A nanobody against a Conexibacter endonuclease domain

A tryptophan, the bulkiest of side chains, sat in a loop of our target, an endonuclease domain-containing protein from Conexibacter. Around it, helices, strands and further loops made up the site for a nanobody.

The target sequence: MVRHHELPRPQTNAIVHGREVDAWWPSARLAVELDGWQDHGTRRAFQRDREKANSLAERGVTLLRFTHHDTVDRPAAVAGQISRMLERAASS

The starting nanobody: QVQLVESGGGLVRTGGSLRLSCAASGSISGLLFMKWYRQAPGLQREWIATIIFNGFTSYASSVEGRFTGSRENEETVYLYLNNLEPEDTAVYYCEVTDLGTPETYWGQGTQVTVSS

The predicted pose of the binder on its target:
């Protein structure tokens, strides 16, 4: 009937190829990061984030990044973007 | 279809505490965002707290330090209301965002009344 309620569940607060990510769907090779939560987004973290993203991309991992404002102001859009990625992985 | 039931509201004196709960049921793929709002008589609905699937929380400045959100499990969240004041009187609503639908859902609300 409806594909959206049969989507795989993520591993939360996961380690993927030695890097921490906020959510990980192994079957879709999809990782999600939530930036700027809990006060401590720093400029030094920016360089480390780029290195993480490049490392994951080299290993075939798709990394999506959302800000605090994305999760507060447009939560359904965030969910929809993740859903579409998961559905694409399932159909390929 | 996700259905939400808020509970735990009631009458309490100034300085008192309550625990609200929000229980989700139905066809749930994964609750990404769980939020609390409140609406006092004659006012617009006000966001007060967000709890994220990985345990992160954030609060409106009006309640920070007094209210604490927490996740009990995959389908239930709490809001602990401490040091309540008469201006906290409102209907409290839970809103969740489910991954699979992907939609936001609202409950019917639970009344909190703080007497002086």
């Amino acid at each position: 009937m409806v594909r959206h309620h049969e989507l795989p569940r993520p591993q939360t607060n996961a380690i993927v190829h030695g890097r921490e990510v906020d959510a990980w769907w192994p079957s879709a090779r999809l990782a999600v990061e939530l930036d700027g939560w809990q006060d401590h987004g720093t400029r030094r973290a920016f360089q480390r984030d780029r290195e993480k993203a490049n490392s994951l991309a080299e290993r075939g991992v798709t990394l999506l990044r959302f800000t605090h404002h994305d999760t507060v102001d447009r939560p359904a859009a965030v969910a929809g973007q993740i859903s579409r990625m998961l559905e694409r992985a399932a159909s390929s | 279809q996700v259905q939400l039931v808020e509970s735990g509201g009631g009458l309490v004196r100034t300085g008192g505490s309550l625990r609200l709960s929000c229980a989700a049921s139905g066809s749930i793929s994964g609750l990404l965002f769980m939020k609390w709002y409140r609406q006092a008589p004659g006012l617009q609905r006000e966001w007060i707290a967000t709890i994220i699937f990985n345990g992160f929380t954030s609060y409106a400045s009006s309640v920070e330090g007094r209210f604490t959100g927490s996740r009990e499990n995959e389908e239930t969240v709490y809001l602990y209301l401490n040091n309540l004041e008469p201006e906290d009187t409102a209907v409290y609503y839970c809103e969740v965002t489910d991954l699979g639908t992907p939609e936001t859902y609202w409950g019917q609300g639970t009344q909190v009344t703080v007497s002086s």

Every structure and binding outcome here was computed, and none was measured. Numbering runs sequentially along each chain and follows no antibody scheme. Each round made replacements in the template, the best design up to then, and was compared with it.

Round one replaced F with V at position 33, in CDR1, and predicted affinity rose sharply. The phenylalanine had rested against the target's T71, P75 and V78, whereas valine only grazed T71 and V72. The whole nanobody shifted, bringing its L31 onto the target's P10 and W25 and its S27 into a backbone hydrogen bond with R9. The smaller side chain probably allowed a better seating. This became the template.

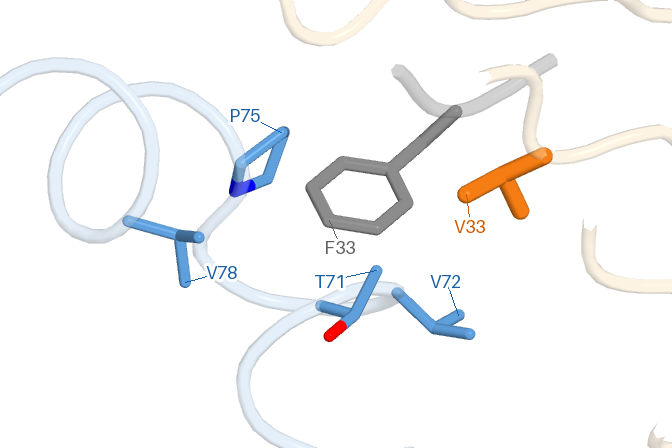
F to V at position 33 near the target's T71, V72, P75 and V78, with the old side chain gray, the new one orange and target residues blue. In every panel, a dashed line is a polar contact in that particular model; only those that persist from model to model count as bonds in the text.

With G to M at position 100, in CDR3, predicted affinity fell in round two. Methionine reached the target's L7, W25 and I82, but the glycine's backbone hydrogen bond to L7 disappeared. The added nonpolar contact apparently did not cover that loss, and the template stood.

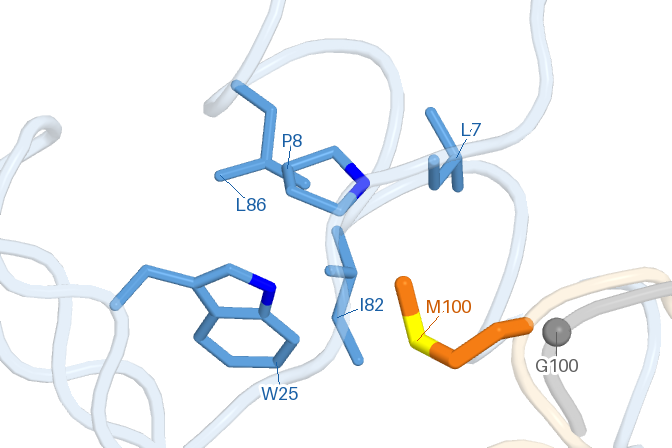
G to M at position 100, with the target's L7, W25 and I82.

Round three tried P to A at position 102, also in CDR3, and predicted affinity fell steeply. Proline had lain against the target's P75 and A76, while alanine met A79 instead. The binder also lost its I52 contact with H68 and its E75 salt bridge to R9. The rigid proline may have been holding the loop in place, and it stayed.

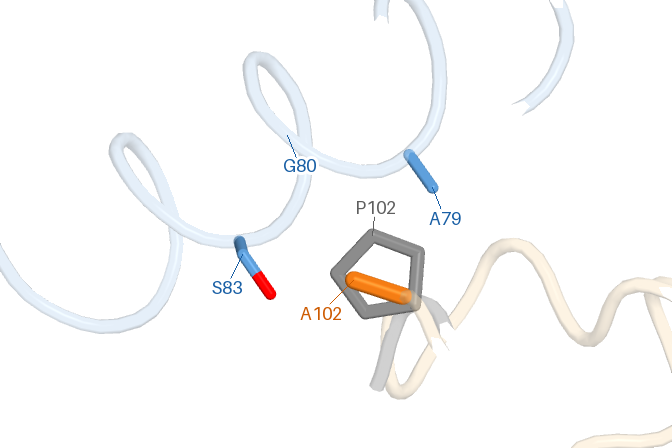
P to A at position 102 near the target's A79, G80 and S83, with the old binder laid onto the new pose.

Round four combined I to W at position 52, G to M at position 100 and P to A at position 102. Predicted affinity rose. In CDR2, tryptophan kept isoleucine's contacts with the target's H68 and V72, extended to L34 and hydrogen-bonded to T71. The binder's M100 again met L7, W25 and I82, and A102 now remained on P75 and A76. Two of these replacements had been setbacks alone, which pointed to the tryptophan or to cooperation among the three. All entered the template.

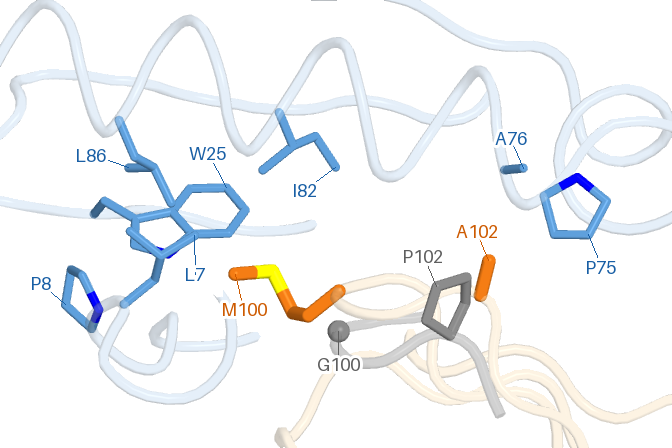
G to M at position 100 and P to A at position 102, with the target's L7, W25, P75, A76 and I82.

In round five, L to N at position 32 and E to R at position 103 together raised predicted affinity. Neither position touched the target consistently before or after, and the binder's M100 lost touch with I82. The contacts did not explain the gain, nor could either replacement claim it alone. Both were carried forward.

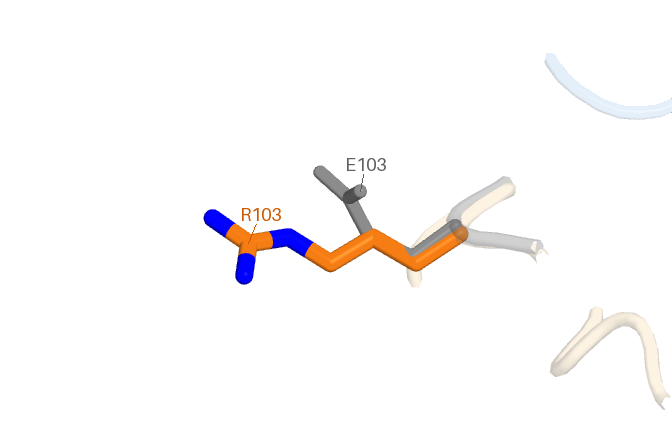
E to R at position 103, with no target residue close enough to be drawn.

Round six brought K to M at position 35, F to T at position 56 and T to I at position 97, and predicted affinity fell heavily. The original residues had touched the target's V72, its W37 and H68, and its P75, respectively. The variant could not be placed reliably, so the blame could not be divided. The template was kept.

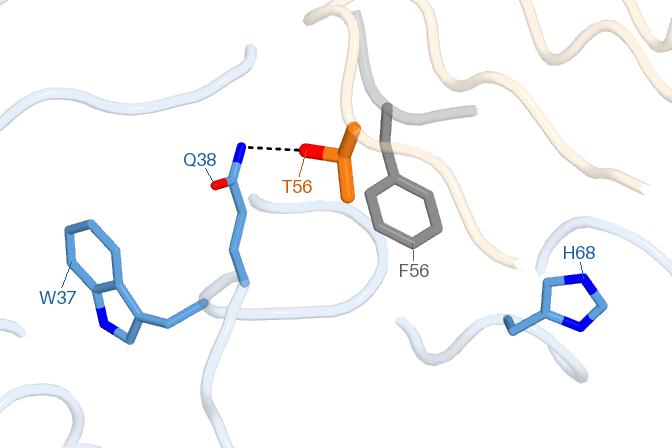
F to T at position 56, with the target's W37, Q38 and H68.

S to I at position 27, in round seven, sent predicted affinity far down. This CDR1 serine had only brushed the target's R9, yet with isoleucine no dependable binding position emerged. So light a contact explained little, though a branched side chain may have disturbed the neighbouring I28, whose backbone bonded to R9. Serine remained.

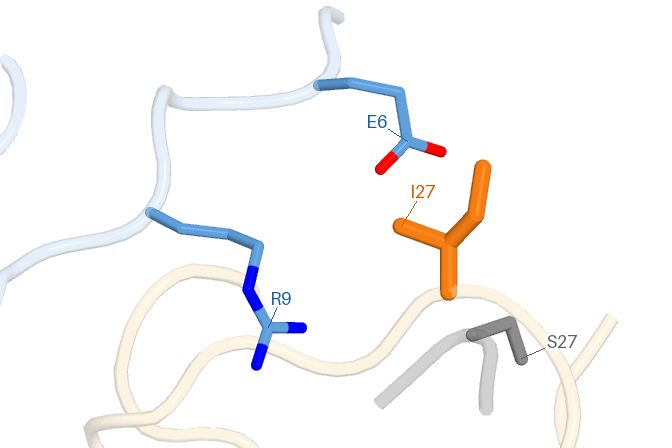
S to I at position 27, beside the target's E6 and R9.

Round eight changed W to L at position 52, with a large fall in predicted affinity. Leucine still touched the target's L34 and H68, but gave up V72 and the hydrogen bond to T71. The binder's N54 also lost its bond to H68, and F56 left W37. This isolated the tryptophan's value: its broad ring and hydrogen-bond donor seemed to offer what an aliphatic side chain could not. It was retained.

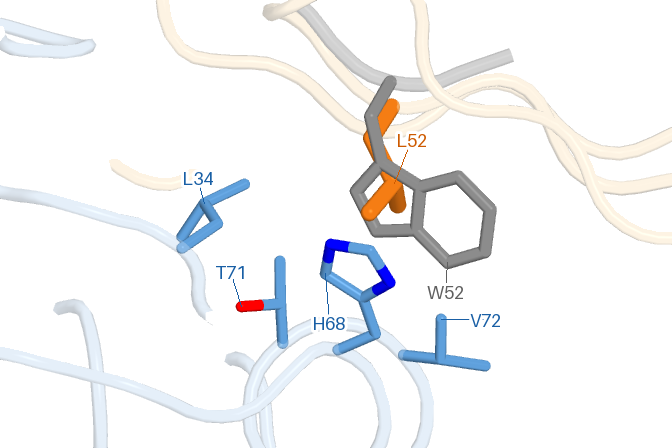
W to L at position 52, among the target's L34, H68, T71 and V72.

Predicted affinity fell a long way in round nine, on replacing N with I at position 54 and F with L at position 56. The asparagine had hydrogen-bonded to the target's D22 and H68, and the phenylalanine had leaned on W37 and H68. With both the amide and the ring gone, the modelled arrangement was uncertain, and either loss could have mattered. Neither replacement was adopted.

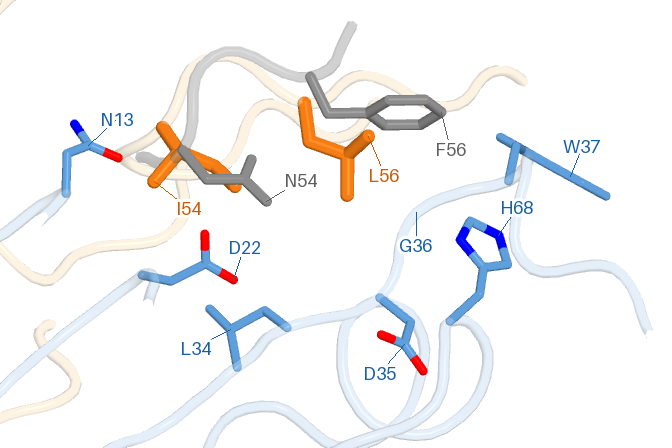
N to I at position 54 and F to L at position 56, with the target's D22, W37 and H68.

Round ten put S in place of A at position 102, and predicted affinity fell markedly. Alanine had sat against the target's P75 and A76, and the serine variant found no trustworthy fit. A hydroxyl was plausibly unwelcome on a nonpolar patch that both proline and alanine had occupied. Alanine stayed.

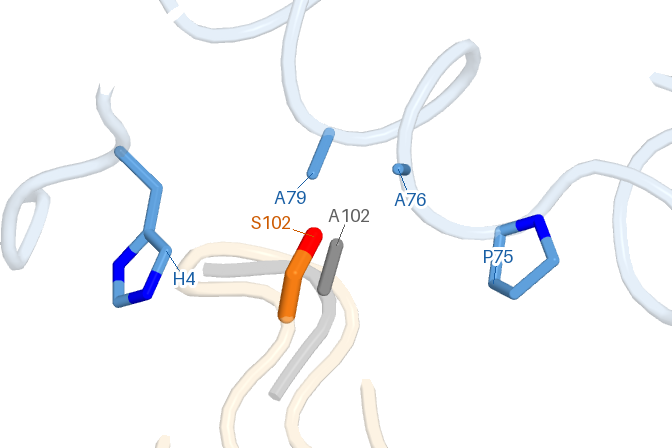
A to S at position 102, near the target's P75, A76 and A79.

After F to Y at position 56, in round eleven, predicted affinity held about level. Tyrosine kept the contact with the target's H68 but not with W37, suggesting that either aromatic ring could serve here. The template retained phenylalanine.

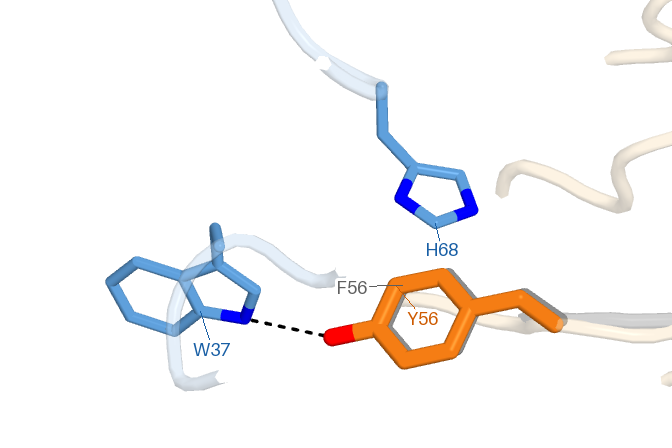
F to Y at position 56, with the target's W37 and H68.

Round twelve exchanged T for I at position 101, and predicted affinity fell sharply. Both side chains merely skimmed the target's A79, so the contacts offered no explanation. Threonine was kept.

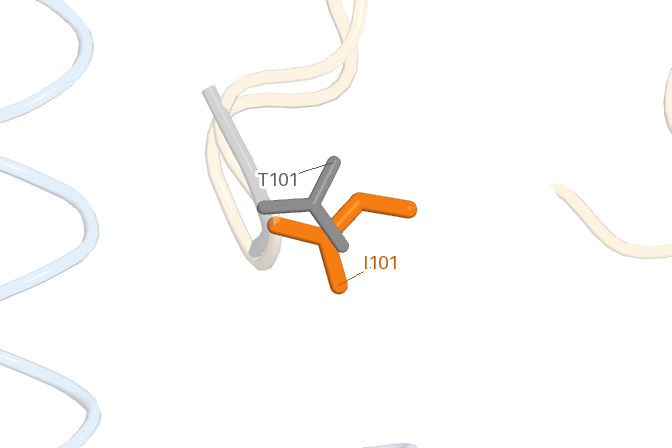
T to I at position 101, with no target residue close enough to be drawn.

L to F at position 99 lowered predicted affinity greatly in round thirteen. Phenylalanine touched the target's T71 and P75, as leucine had, but the binder's L31 came away from P10 and its A102 from P75. The larger ring may have pushed other parts of the interface apart, and it was dropped.

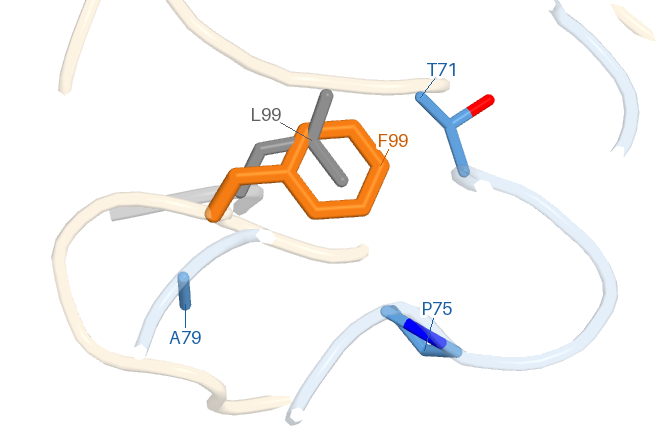
L to F at position 99, with the target's T71, P75 and A79.

Round fourteen made M to V at position 100, and the fall in predicted affinity was large. Methionine had spanned the target's L7 and W25, while valine reached only L7. The binder's L31 lost P10 and W25, and N54 lost its bond to D22. Valine seemingly offered neither methionine's reach nor the backbone freedom of the earlier glycine. Methionine remained.

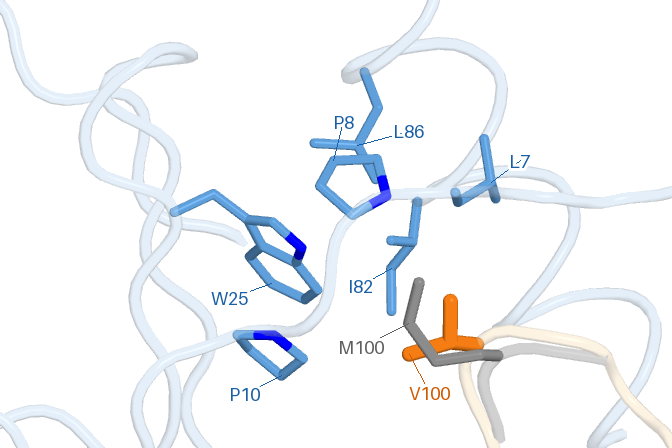
M to V at position 100, with the target's L7, P10 and W25.

In round fifteen, L to S at position 99 made predicted affinity plunge. Leucine had covered the target's T71 and P75, and without it the complex could not be modelled with confidence. Taken with the phenylalanine result, this suggested a need for a medium-sized nonpolar side chain. Leucine stayed.

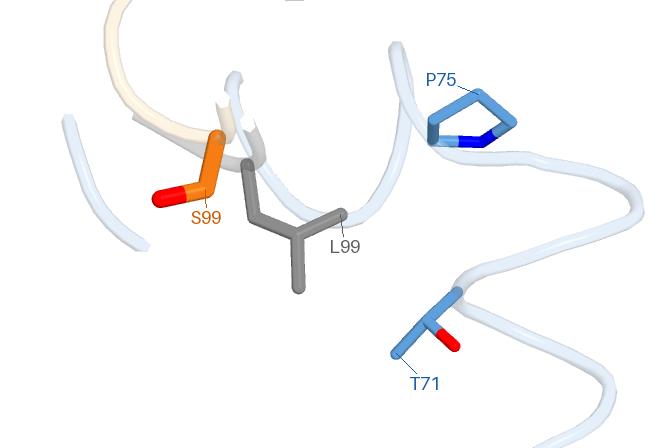
L to S at position 99 near the target's T71 and P75, with the variant laid onto the earlier design's pose.

Round sixteen tested N to G at position 54, and predicted affinity fell steeply. Glycine had no side chain to bond with the target's D22 and H68, and the binder's placement became doubtful. Because this replacement came alone, it supported the idea that the asparagine anchored CDR2. The template was unchanged.

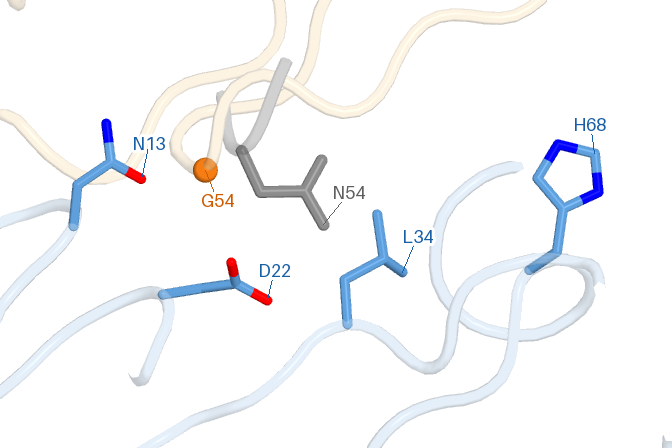
N to G at position 54, with the target's N13, D22 and H68.

Round seventeen joined W to L at position 52, F to G at position 56 and T to I at position 97, and predicted affinity fell drastically. Two rings that had flanked the target's H68 were removed, along with the threonine beside P75, and no convincing arrangement resulted. The leucine had already been costly alone, but the others' shares were unknown. None was kept.

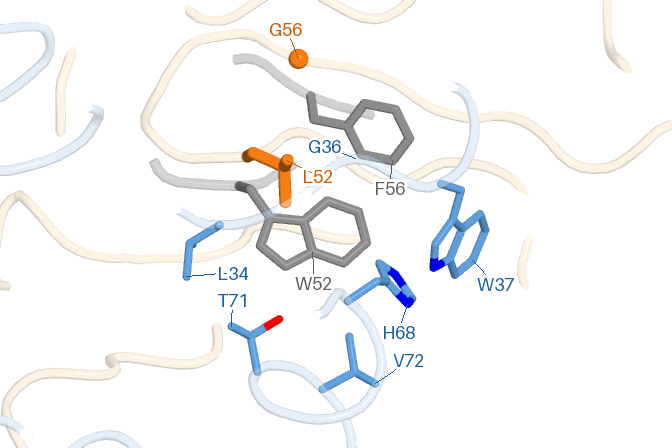
W to L at position 52 and F to G at position 56, with the target's L34, W37, H68 and T71.

With V to Q at position 33, in round eighteen, predicted affinity fell. Valine had lightly touched the target's T71, whereas glutamine pressed against it and hydrogen-bonded to its side chain and backbone. Meanwhile, the binder's N54 lost its bond to H68. Like the original phenylalanine, the longer side chain may have hindered the overall fit, and valine was retained.

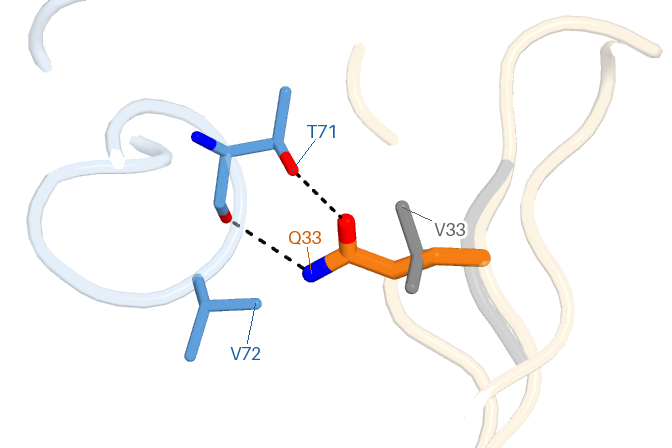
V to Q at position 33, beside the target's T71 and V72.

The best design overall came from round five. It carried N32, V33, W52, M100, A102 and R103, with a confidently modelled interface and a predicted affinity far above the start.

Its sequence: QVQLVESGGGLVRTGGSLRLSCAASGSISGLNVMKWYRQAPGLQREWIATIWFNGFTSYASSVEGRFTGSRENEETVYLYLNNLEPEDTAVYYCEVTDLMTARTYWGQGTQVTVSS

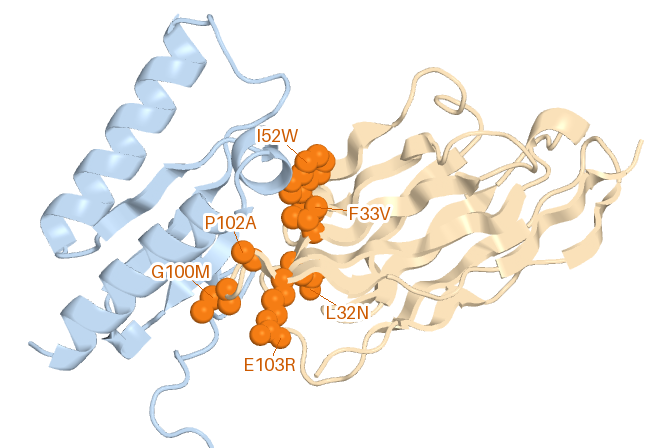
The whole final complex, with the target pale blue, the binder pale orange and the side chains that differ from the start as orange spheres.

What, then, did this target want? In CDR2, the predictions favored tryptophan at position 52, reaching across the target's L34, H68, T71 and V72, and asparagine at 54, bonding to D22 and H68. Either phenylalanine or tyrosine served at 56. In CDR3, they favored leucine at 99 against T71 and P75, and a compact nonpolar residue at 102 against P75 and A76. Methionine at 100 bridged L7 and W25, but it and A102 were favored only in combination with W52. In CDR1, a small valine suited position 33, while L31 lay on the target's P10 and W25.

The predictions argued against bulk at 33, an aliphatic residue at 52, removal of the amide at 54, a ring or a small polar residue at 99, valine at 100 and a hydroxyl at 102. They also disfavored isoleucine at the lightly touching positions 27 and 101. Above all, they favored replacements that let the three loops sit on the target together, since extra contacts at one position did not reliably raise predicted affinity.